# An antibody Fv against a DUF4156 protein

The surface covered by this antibody consisted mainly of a helix and the loop that follows it in a DUF4156 domain-containing protein from a Candidatus Rokubacteria bacterium. It mixed exposed hydrophobic side chains with charged groups and accessible backbone. All structures and binding effects here were a model's predictions, presumed reasonable but never measured.

Target sequence: MTRRREAITRAATIAVLLATLATGCSEPRWTLWELRGTDATKKQSGLERQFCETLREQAERNEREVVELFARIDRQVVAAGGRPEPMTRVPITYRCRRDGERLSAQAK

Starting Fv: VH: EVQLVESGGGLVQPGRSLRLSCAASGFSYDDNFMHWVRQAPGKGLEWVSGISSYGYKIGYADSVKGRFTISRDNAKNSLYLQMNSLRAEDTALYYCAKAELTPENIFGGMDVWGQGTMVTVSS VL: DIQMTQSPSSVSASVGDRVTITCRATQGINKALAWYQQKPGKAPKLLIYAADNLQSGVPSRFSGSGSGTDFTLTISSLQPEDFATYYCQQVLYLPRTFGGGTKVEIK

Modelled complex:
């Protein structure tokens, strides 16, 4: 379990570093946004569009794995006769947008 | 070496705010349930707050609900406690602690503790 | 909230004595119980997790038992370094409640 999570985290870090080294100057640049309910946070700017979409897909896959992890933990708590703690955050989603483009979710 | 180092304690007047930090090193920070535990001088241990490895689960002791906010930044291996509307009874040594939380180990104890940071709330 | 009641609140004992500390939960917690040792001026140290599992690096003279609501920490032969305060903690529910502590003192 721990090695898989570390590998996933390392893979995301390496991909970000490689993208930074590979970016071209002549094409429109894109920003990967993290959305938590009404809050939007820039994760990385200046990306080629296809690479932004690759990072978005990877981030959403990682989120699904985390949701499943806690579902498994909660089943074990129930099996032990306990009551699982409620989830305290909404699921994270991700969006790619051109650099400088305003996200409508930020207005709220 | 596995370490947790707290900082941000100090002397403050009632009604003011403090922010505590805890820097983690030497272990897989993302896989750990992180906790704040406090101990008033000459008294026992009191669990204050905890936050799961990805922030999906957060809890507070009733004595601090609505006044304290726990958070973590996994990219910086850091845990935080924002303490607002401080009261004299919040005076304590504040420890940062960690526990693993996995489907295979849901009963893990707090196996690593920091040295604590002292918060004194006094007029 | 679950209350955790430790007994006794203190005990005077000699080196070599068998010391037993009890912890009672107000609701069943299965085996979700940890024991900690704390010496003056130091952070707590985990001794036992999941009621009866010895933490790595903890001497075998420490043992834990119990399930449900009643739990026991036993030190089979007290050593000079074992004079400390001991706490139980339930780890099944929020808040993760500690017991009141048991101070083990030299007789």
């Amino acid at each position: 379990m721990t090695r898989r999570r570390e590998a996933i985290t390392r893979a995301a870090t390496i991909a970000v570093l490689l993208a930074t080294l590979a970016t071209g100057c002549s094409e429109p640049r894109w920003t990967l946004w993290e959305l938590r309910g009404t809050d939007a946070t820039k994760k990385q700017s200046g990306l080629e569009r296809q690479f932004c979409e690759t990072l978005r897909e990877q981030a959403e896959r990682n989120e699904r794995e985390v949701v499943e992890l806690f579902a498994r933990i909660d089943r074990q708590v129930v099996a032990a006769g306990g009551r699982p703690e409620p989830m305290t955050r909404v699921p994270i989603t991700y969006r790619c947008r051109r650099d400088g483009e305003r996200l409508s979710a930020q207005a709220k | 070496e596995v370490q947790l180092v707290e900082s941000g304690g100090g002397l403050v007047q009632p009604g003011r705010s403090l922010r505590l930090s805890c820097a983690a090193s030497g272990f897989s920070y993302d896989d750990n349930f992180m906790h704040w535990v406090r101990q008033a001088p000459g008294k026992g241990l009191e669990w204050v707050s905890g936050i799961s490895s990805y922030g999906y689960k957060i809890g507070y002791a009733d004595s601090v609900k609505g006044r304290f906010t726990i958070s973590r930044d996994n990219a910086k291996n850091s845990l935080y406690l924002q303490m607002n509307s401080l009261r004299a009874e919040d005076t304590a040594l504040y420890y940062c602690a960690k526990a693993e939380l996995t489907p295979e180990n849901i009963f893990g104890g707090m196996d690593v503790w920091g040295q604590g940071t002292m918060v004194t709330v006094s007029s | 909230d679950i209350q955790m009641t430790q007994s006794p609140s203190s005990v005077s004992a000699s080196v070599g004595d068998r010391v037993t500390i009890t912890c009672r939960a107000t609701q069943g917690i299965n085996k979700a119980l940890a024991w900690y040792q704390q010496k003056p001026g130091k952070a707590p140290k985990l001794l036992i997790y999941a009621a009866d599992n010895l933490q790595s690096g903890v001497p075998s003279r420490f043992s834990g038992s119990g399930s449900g609501t009643d739990f026991t920490l036993t030190i089979s032969s007290l050593q000079p370094e074992d004079f400390a305060t001991y706490y139980c903690q339930q780890v099944l529910y929020l808040p993760r409640t500690f017991g009141g502590g048991t101070k083990v003192e030299i007789k």

Binder residues are labelled VH or VL and numbered sequentially along each chain; unlabelled residues belong to the target. Each variant was built on, and compared with, the template, meaning the best design up to that point.

## The rim of the loop and the helix face

The predicted effect of VL L94F on binding was positive. Leucine and phenylalanine both rested against E85 in the target loop, so the aromatic ring may simply have covered that side chain more fully. This variant became the template.

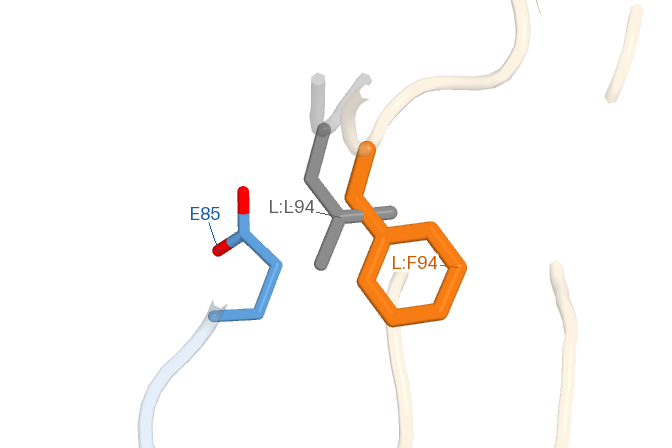
VL L94F beside E85, with the old side chain gray, the new one orange and target residues blue. These views use one predicted model apiece and draw its polar contacts as dashes; the text follows the consensus of the predictions, so the two can differ.

When assessed, VH P103G+I106F fell far below the template in predicted binding. In CDR-H3, the proline had lain against L69, R72 and I73, and the isoleucine against Q76 and V77. The variant could not be placed reliably on the target. Added flexibility, added bulk or both may have spoiled the fit to the helix.

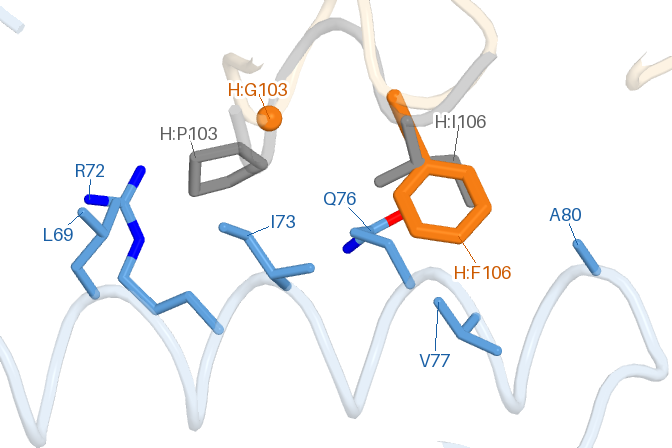
VH P103G+I106F laid onto the earlier pose, near L69, R72, I73, Q76, V77 and A80.

Applied to the template, VH G55S yielded a binder predicted to be tighter. Glycine and serine alike only grazed T88 and R89, so the contacts did not explain the gain. The serine was carried forward.

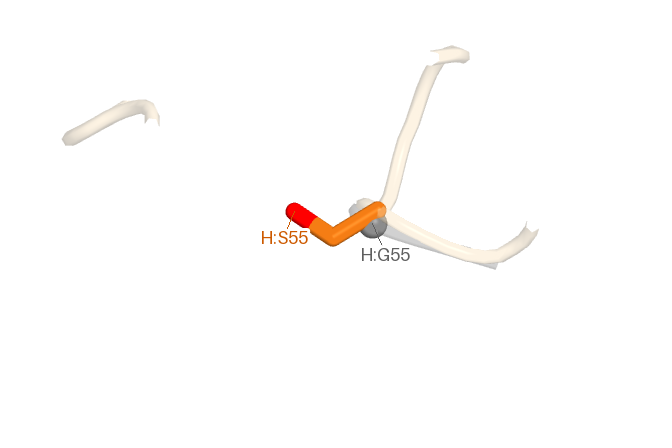
VH G55S, with no target residue close enough to be drawn.

Against the template, VH S52D+VL Y93Q was predicted to give a better binder. VH position 52 stayed against F70. The VL glutamine gave up the tyrosine's contact with G82, but remained against R83 and formed a hydrogen bond to its backbone, a natural role for an amide. VH Y54 also reached F70, while VL N30 lost its hydrogen bond to A80. Neither substitution could be credited alone, and both entered the template.

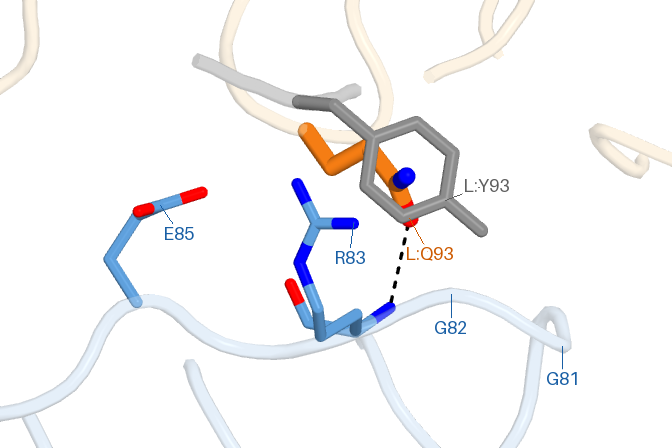
VL Y93Q with G81, G82, R83 and E85.

With VH P103Q+VL P95V, predicted binding went down sharply. The VH glutamine merely brushed the helix where proline had sat closely, and the VL valine lost a faint contact with R83. Next door, VL F94 lost its backbone hydrogen bond to R83, suggesting that the VL proline had helped to shape CDR-L3.

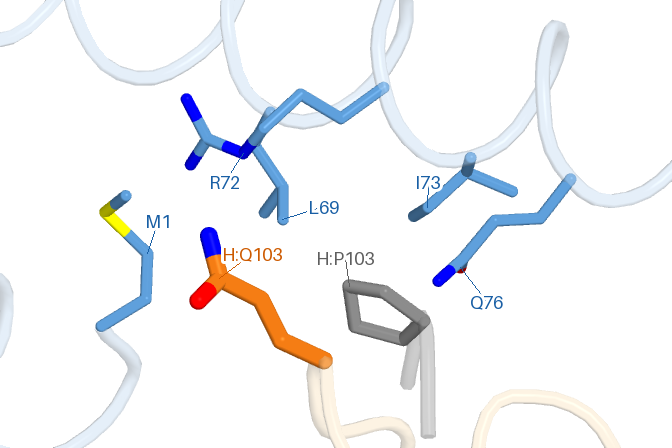
VH P103Q near L69, R72, I73 and Q76.

VH T102G+P103Q was likely a wash. VH position 102 only skimmed I73 with either residue, and the glutamine again loosened the contact with the helix. Close packing at VH position 103 therefore seemed dispensable, at least beside a glycine. The template was retained.

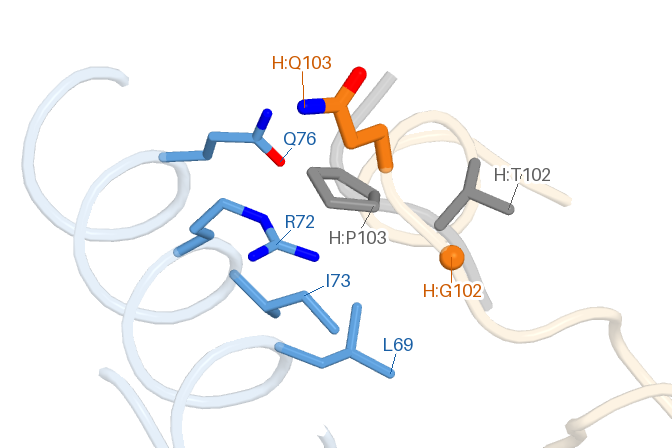
VH T102G+P103Q near L69, R72, I73 and Q76.

## Between the helix and the loop

The computed effect of VH K57Q+VL Q93W was strongly negative. The lysine had lain along F70, E85 and M87, forming a salt bridge with D74 and a hydrogen bond to the E85 backbone. The VL glutamine had bonded to the R83 backbone. No dependable pose emerged, so the lost charge could not be separated from the bulk of the tryptophan.

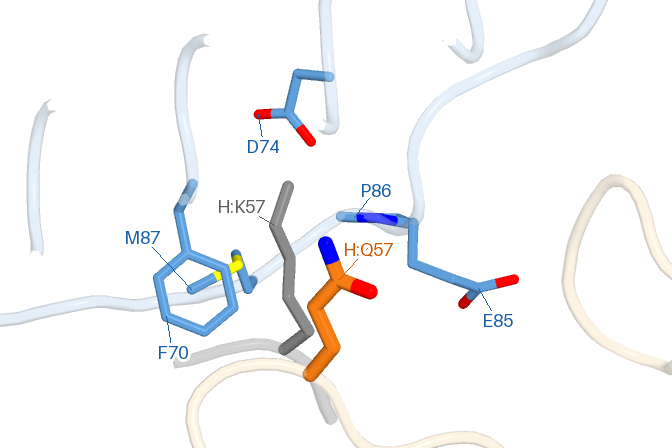
VH K57Q with F70, D74, E85, P86 and M87.

On assessment, VH Y56L+F107I was predicted to underperform the template by a wide margin. Leucine kept the tyrosine's backbone hydrogen bonds with T88 and its contacts with F70, M87 and R89. It no longer reached V66 or P91, however, and had no hydroxyl to offer E63. At VH position 107, contact with A80 gave way to a slight touch on I73. The shortened reach of VH position 56 was a plausible cause, though not an isolated one.

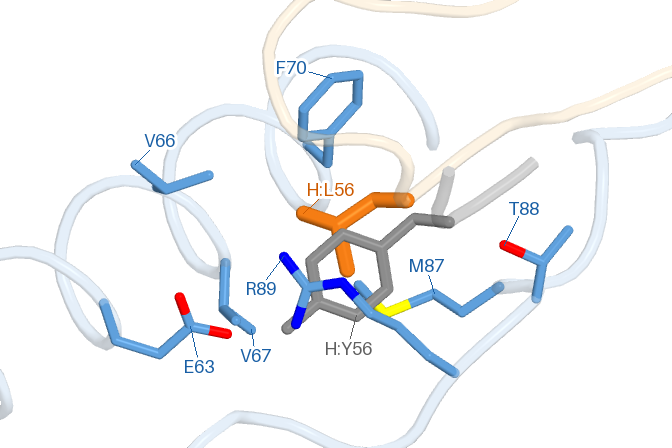
VH Y56L among E63, V66, V67, F70, M87, T88 and R89.

VH K57Q+VL I29V yielded a much looser binder in the model. Glutamine still bonded to the E85 backbone, but it left M87 and replaced the D74 salt bridge with an ordinary hydrogen bond. The VL valine lost only a marginal contact with A80. Both variants containing VH K57Q had fared badly, which suggested a need for positive charge beside D74, although each carried another substitution.

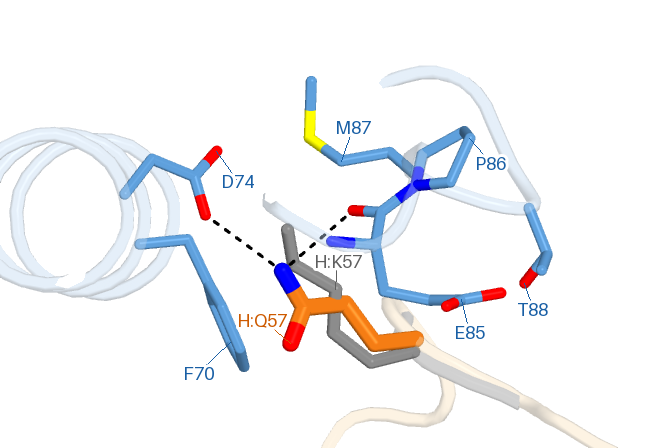
VH K57Q near F70, D74, E85 and M87.

Relative to the template, VH D52E+VL G28R was predicted to leave a far poorer binder. The VH glutamate still met F70, and the VL arginine, like the glycine, scarcely reached A80. Both side chains were larger, but the contacts offered no explanation for the drop.

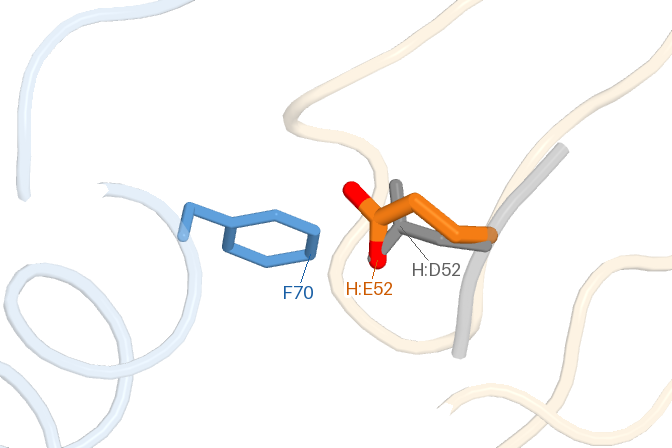
VH D52E beside F70.

## The CDR-H3 and CDR-H2 footprints

When VH P103L was made, predicted binding stayed put. Leucine kept L69 and R72 but lost I73 and the backbone hydrogen bond to Q76. The site apparently accepted another hydrophobic side chain without benefit, and proline remained in the template.

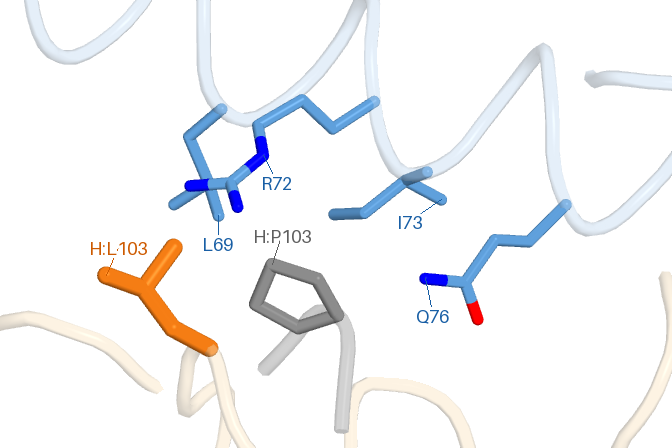
VH P103L against L69, R72, I73 and Q76.

VH K57R was likely a setback. Arginine preserved the lysine's contacts, including the D74 salt bridge, and added P86. Its neighbour VH Y56, however, lost hold of E63 and P91. Charge alone seemed insufficient, perhaps because the broad guanidinium group shifted the surrounding residues.

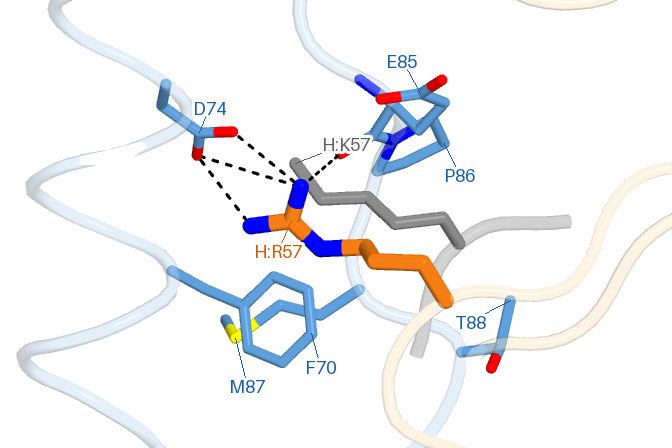
VH K57R with F70, D74, E85, P86 and M87.

The modelled effect of VH D52L+VL Q27A was steeply negative. Leucine still touched F70, but VH Y54 lost that contact, and the hydrogen bonds from VH S55 to T88 and from VH Y56 to E63 disappeared. The VL alanine dropped a faint contact with G81. Together with the glutamate variant, this suggested that VH position 52 had room only for a short side chain, though neither change was tested alone.

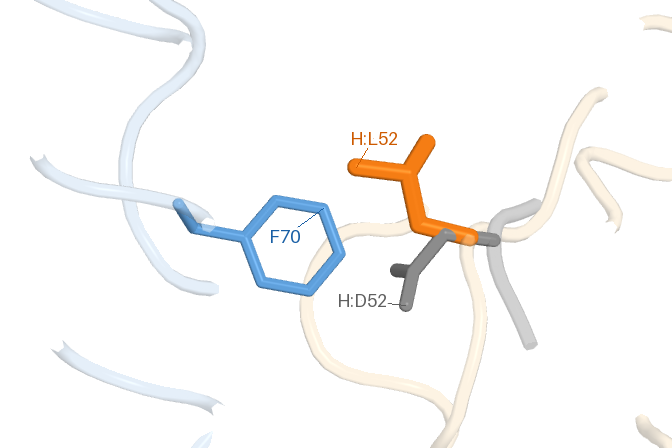
VH D52L beside F70.

Assessed alone, VH P103Q was predicted to perform like the template and was not adopted. Glutamine traded the proline's broad contact with the helix for a hydrogen bond and packing with R72. This result pointed to VL P95V, alone or in combination, as the source of the earlier large loss.

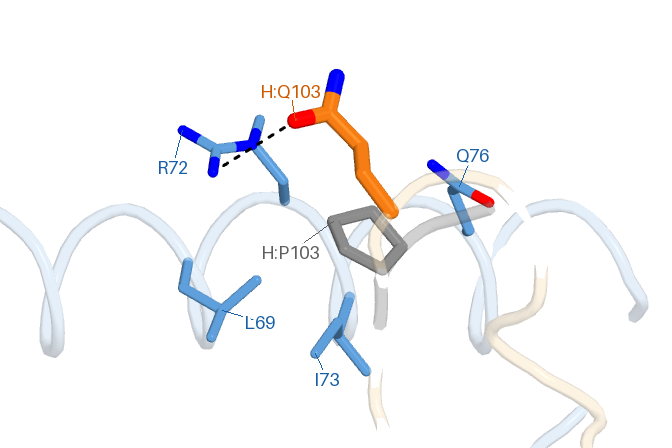
VH P103Q near L69, R72, I73 and Q76.

VH F107L yielded a binder computed to be equivalent to the template, which stayed in place. Leucine made no consistent target contact, while VL L92 now touched A80, where the phenylalanine had rested. The ring at this end of the helix thus appeared replaceable.

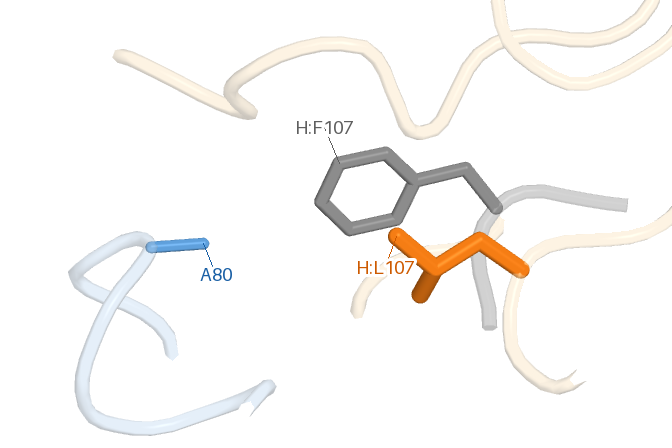
VH F107L near A80.

Against the template, VH S55G+T102D was predicted to produce a better binder. The restored glycine kept the backbone hydrogen bond to T88, and the aspartate lost the threonine's slight touch on I73. Elsewhere, VH I58 met T88 and VL Q27 bonded to the G81 backbone, but both contacts had also appeared in neutral and poorer variants. The cause of the gain remained unclear, and the pair was carried forward.

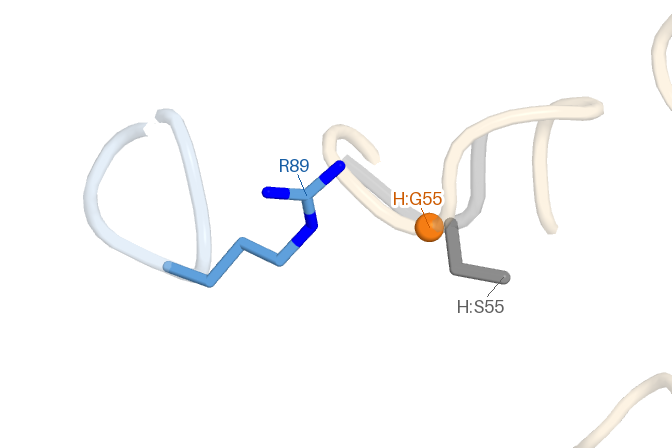
VH S55G near R89.

With VH Y56E, predicted binding went down steeply. Glutamate kept the T88 backbone bonds and gained a salt bridge with R89, yet lost V66 and the hydrogen bond to E63. It may also have been repelled by E63. As with leucine, a smaller side chain apparently could not span the surface that tyrosine covered.

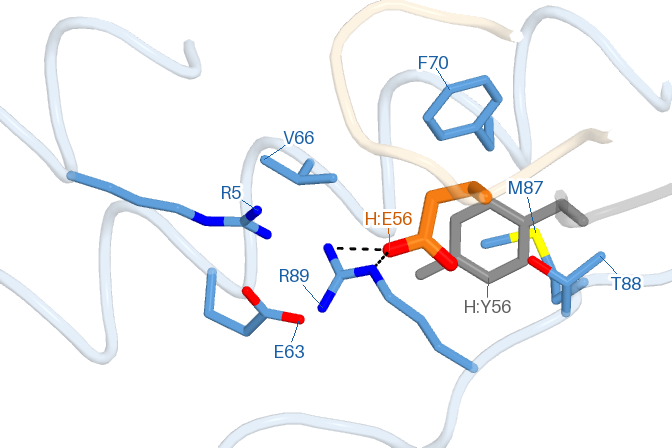
VH Y56E among E63, V66, F70, M87, T88 and R89.

## The interface as a whole

The best design carried VH S52D+T102D and VL Y93Q+L94F, with VH position 55 back at glycine. Its interface was modelled with confidence, and it was predicted to bind far better than the starting Fv.

Final Fv: VH: EVQLVESGGGLVQPGRSLRLSCAASGFSYDDNFMHWVRQAPGKGLEWVSGIDSYGYKIGYADSVKGRFTISRDNAKNSLYLQMNSLRAEDTALYYCAKAELDPENIFGGMDVWGQGTMVTVSS VL: DIQMTQSPSSVSASVGDRVTITCRATQGINKALAWYQQKPGKAPKLLIYAADNLQSGVPSRFSGSGSGTDFTLTISSLQPEDFATYYCQQVLQFPRTFGGGTKVEIK

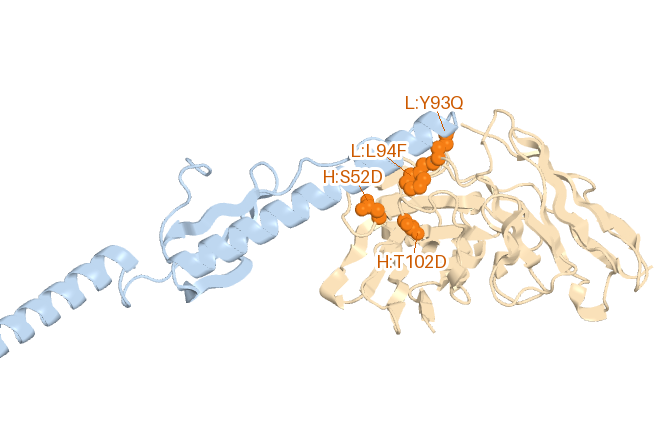
The final complex, with the target pale blue, the binder pale orange and side chains that differ from the start as orange spheres.

The predictions favored an interface centred on CDR-H2. VH position 56 called for tyrosine, with its ring across V66, F70 and M87, its hydroxyl toward E63 and its backbone paired with T88. VH position 57 preferred lysine, a slender positive side chain reaching D74. Beside F70, VH position 52 did best with a short residue such as aspartate.

Along the target loop, the predictions favored phenylalanine at VL position 94 against E85, glutamine at VL position 93 for the R83 backbone, and probably proline at VL position 95. On the helix, the best design kept VH L101 and VH I106 against hydrophobic residues and VH E104 paired with R72. VH position 103 tolerated leucine or glutamine, and VH position 107 tolerated leucine.

The changes to avoid, by these predictions, were shrinking VH Y56, neutralizing or enlarging VH K57, and pairing glycine at VH position 103 with phenylalanine at VH position 106. Larger residues at VH position 52 and loss of VL P95 were also suspect, though seen only alongside other substitutions.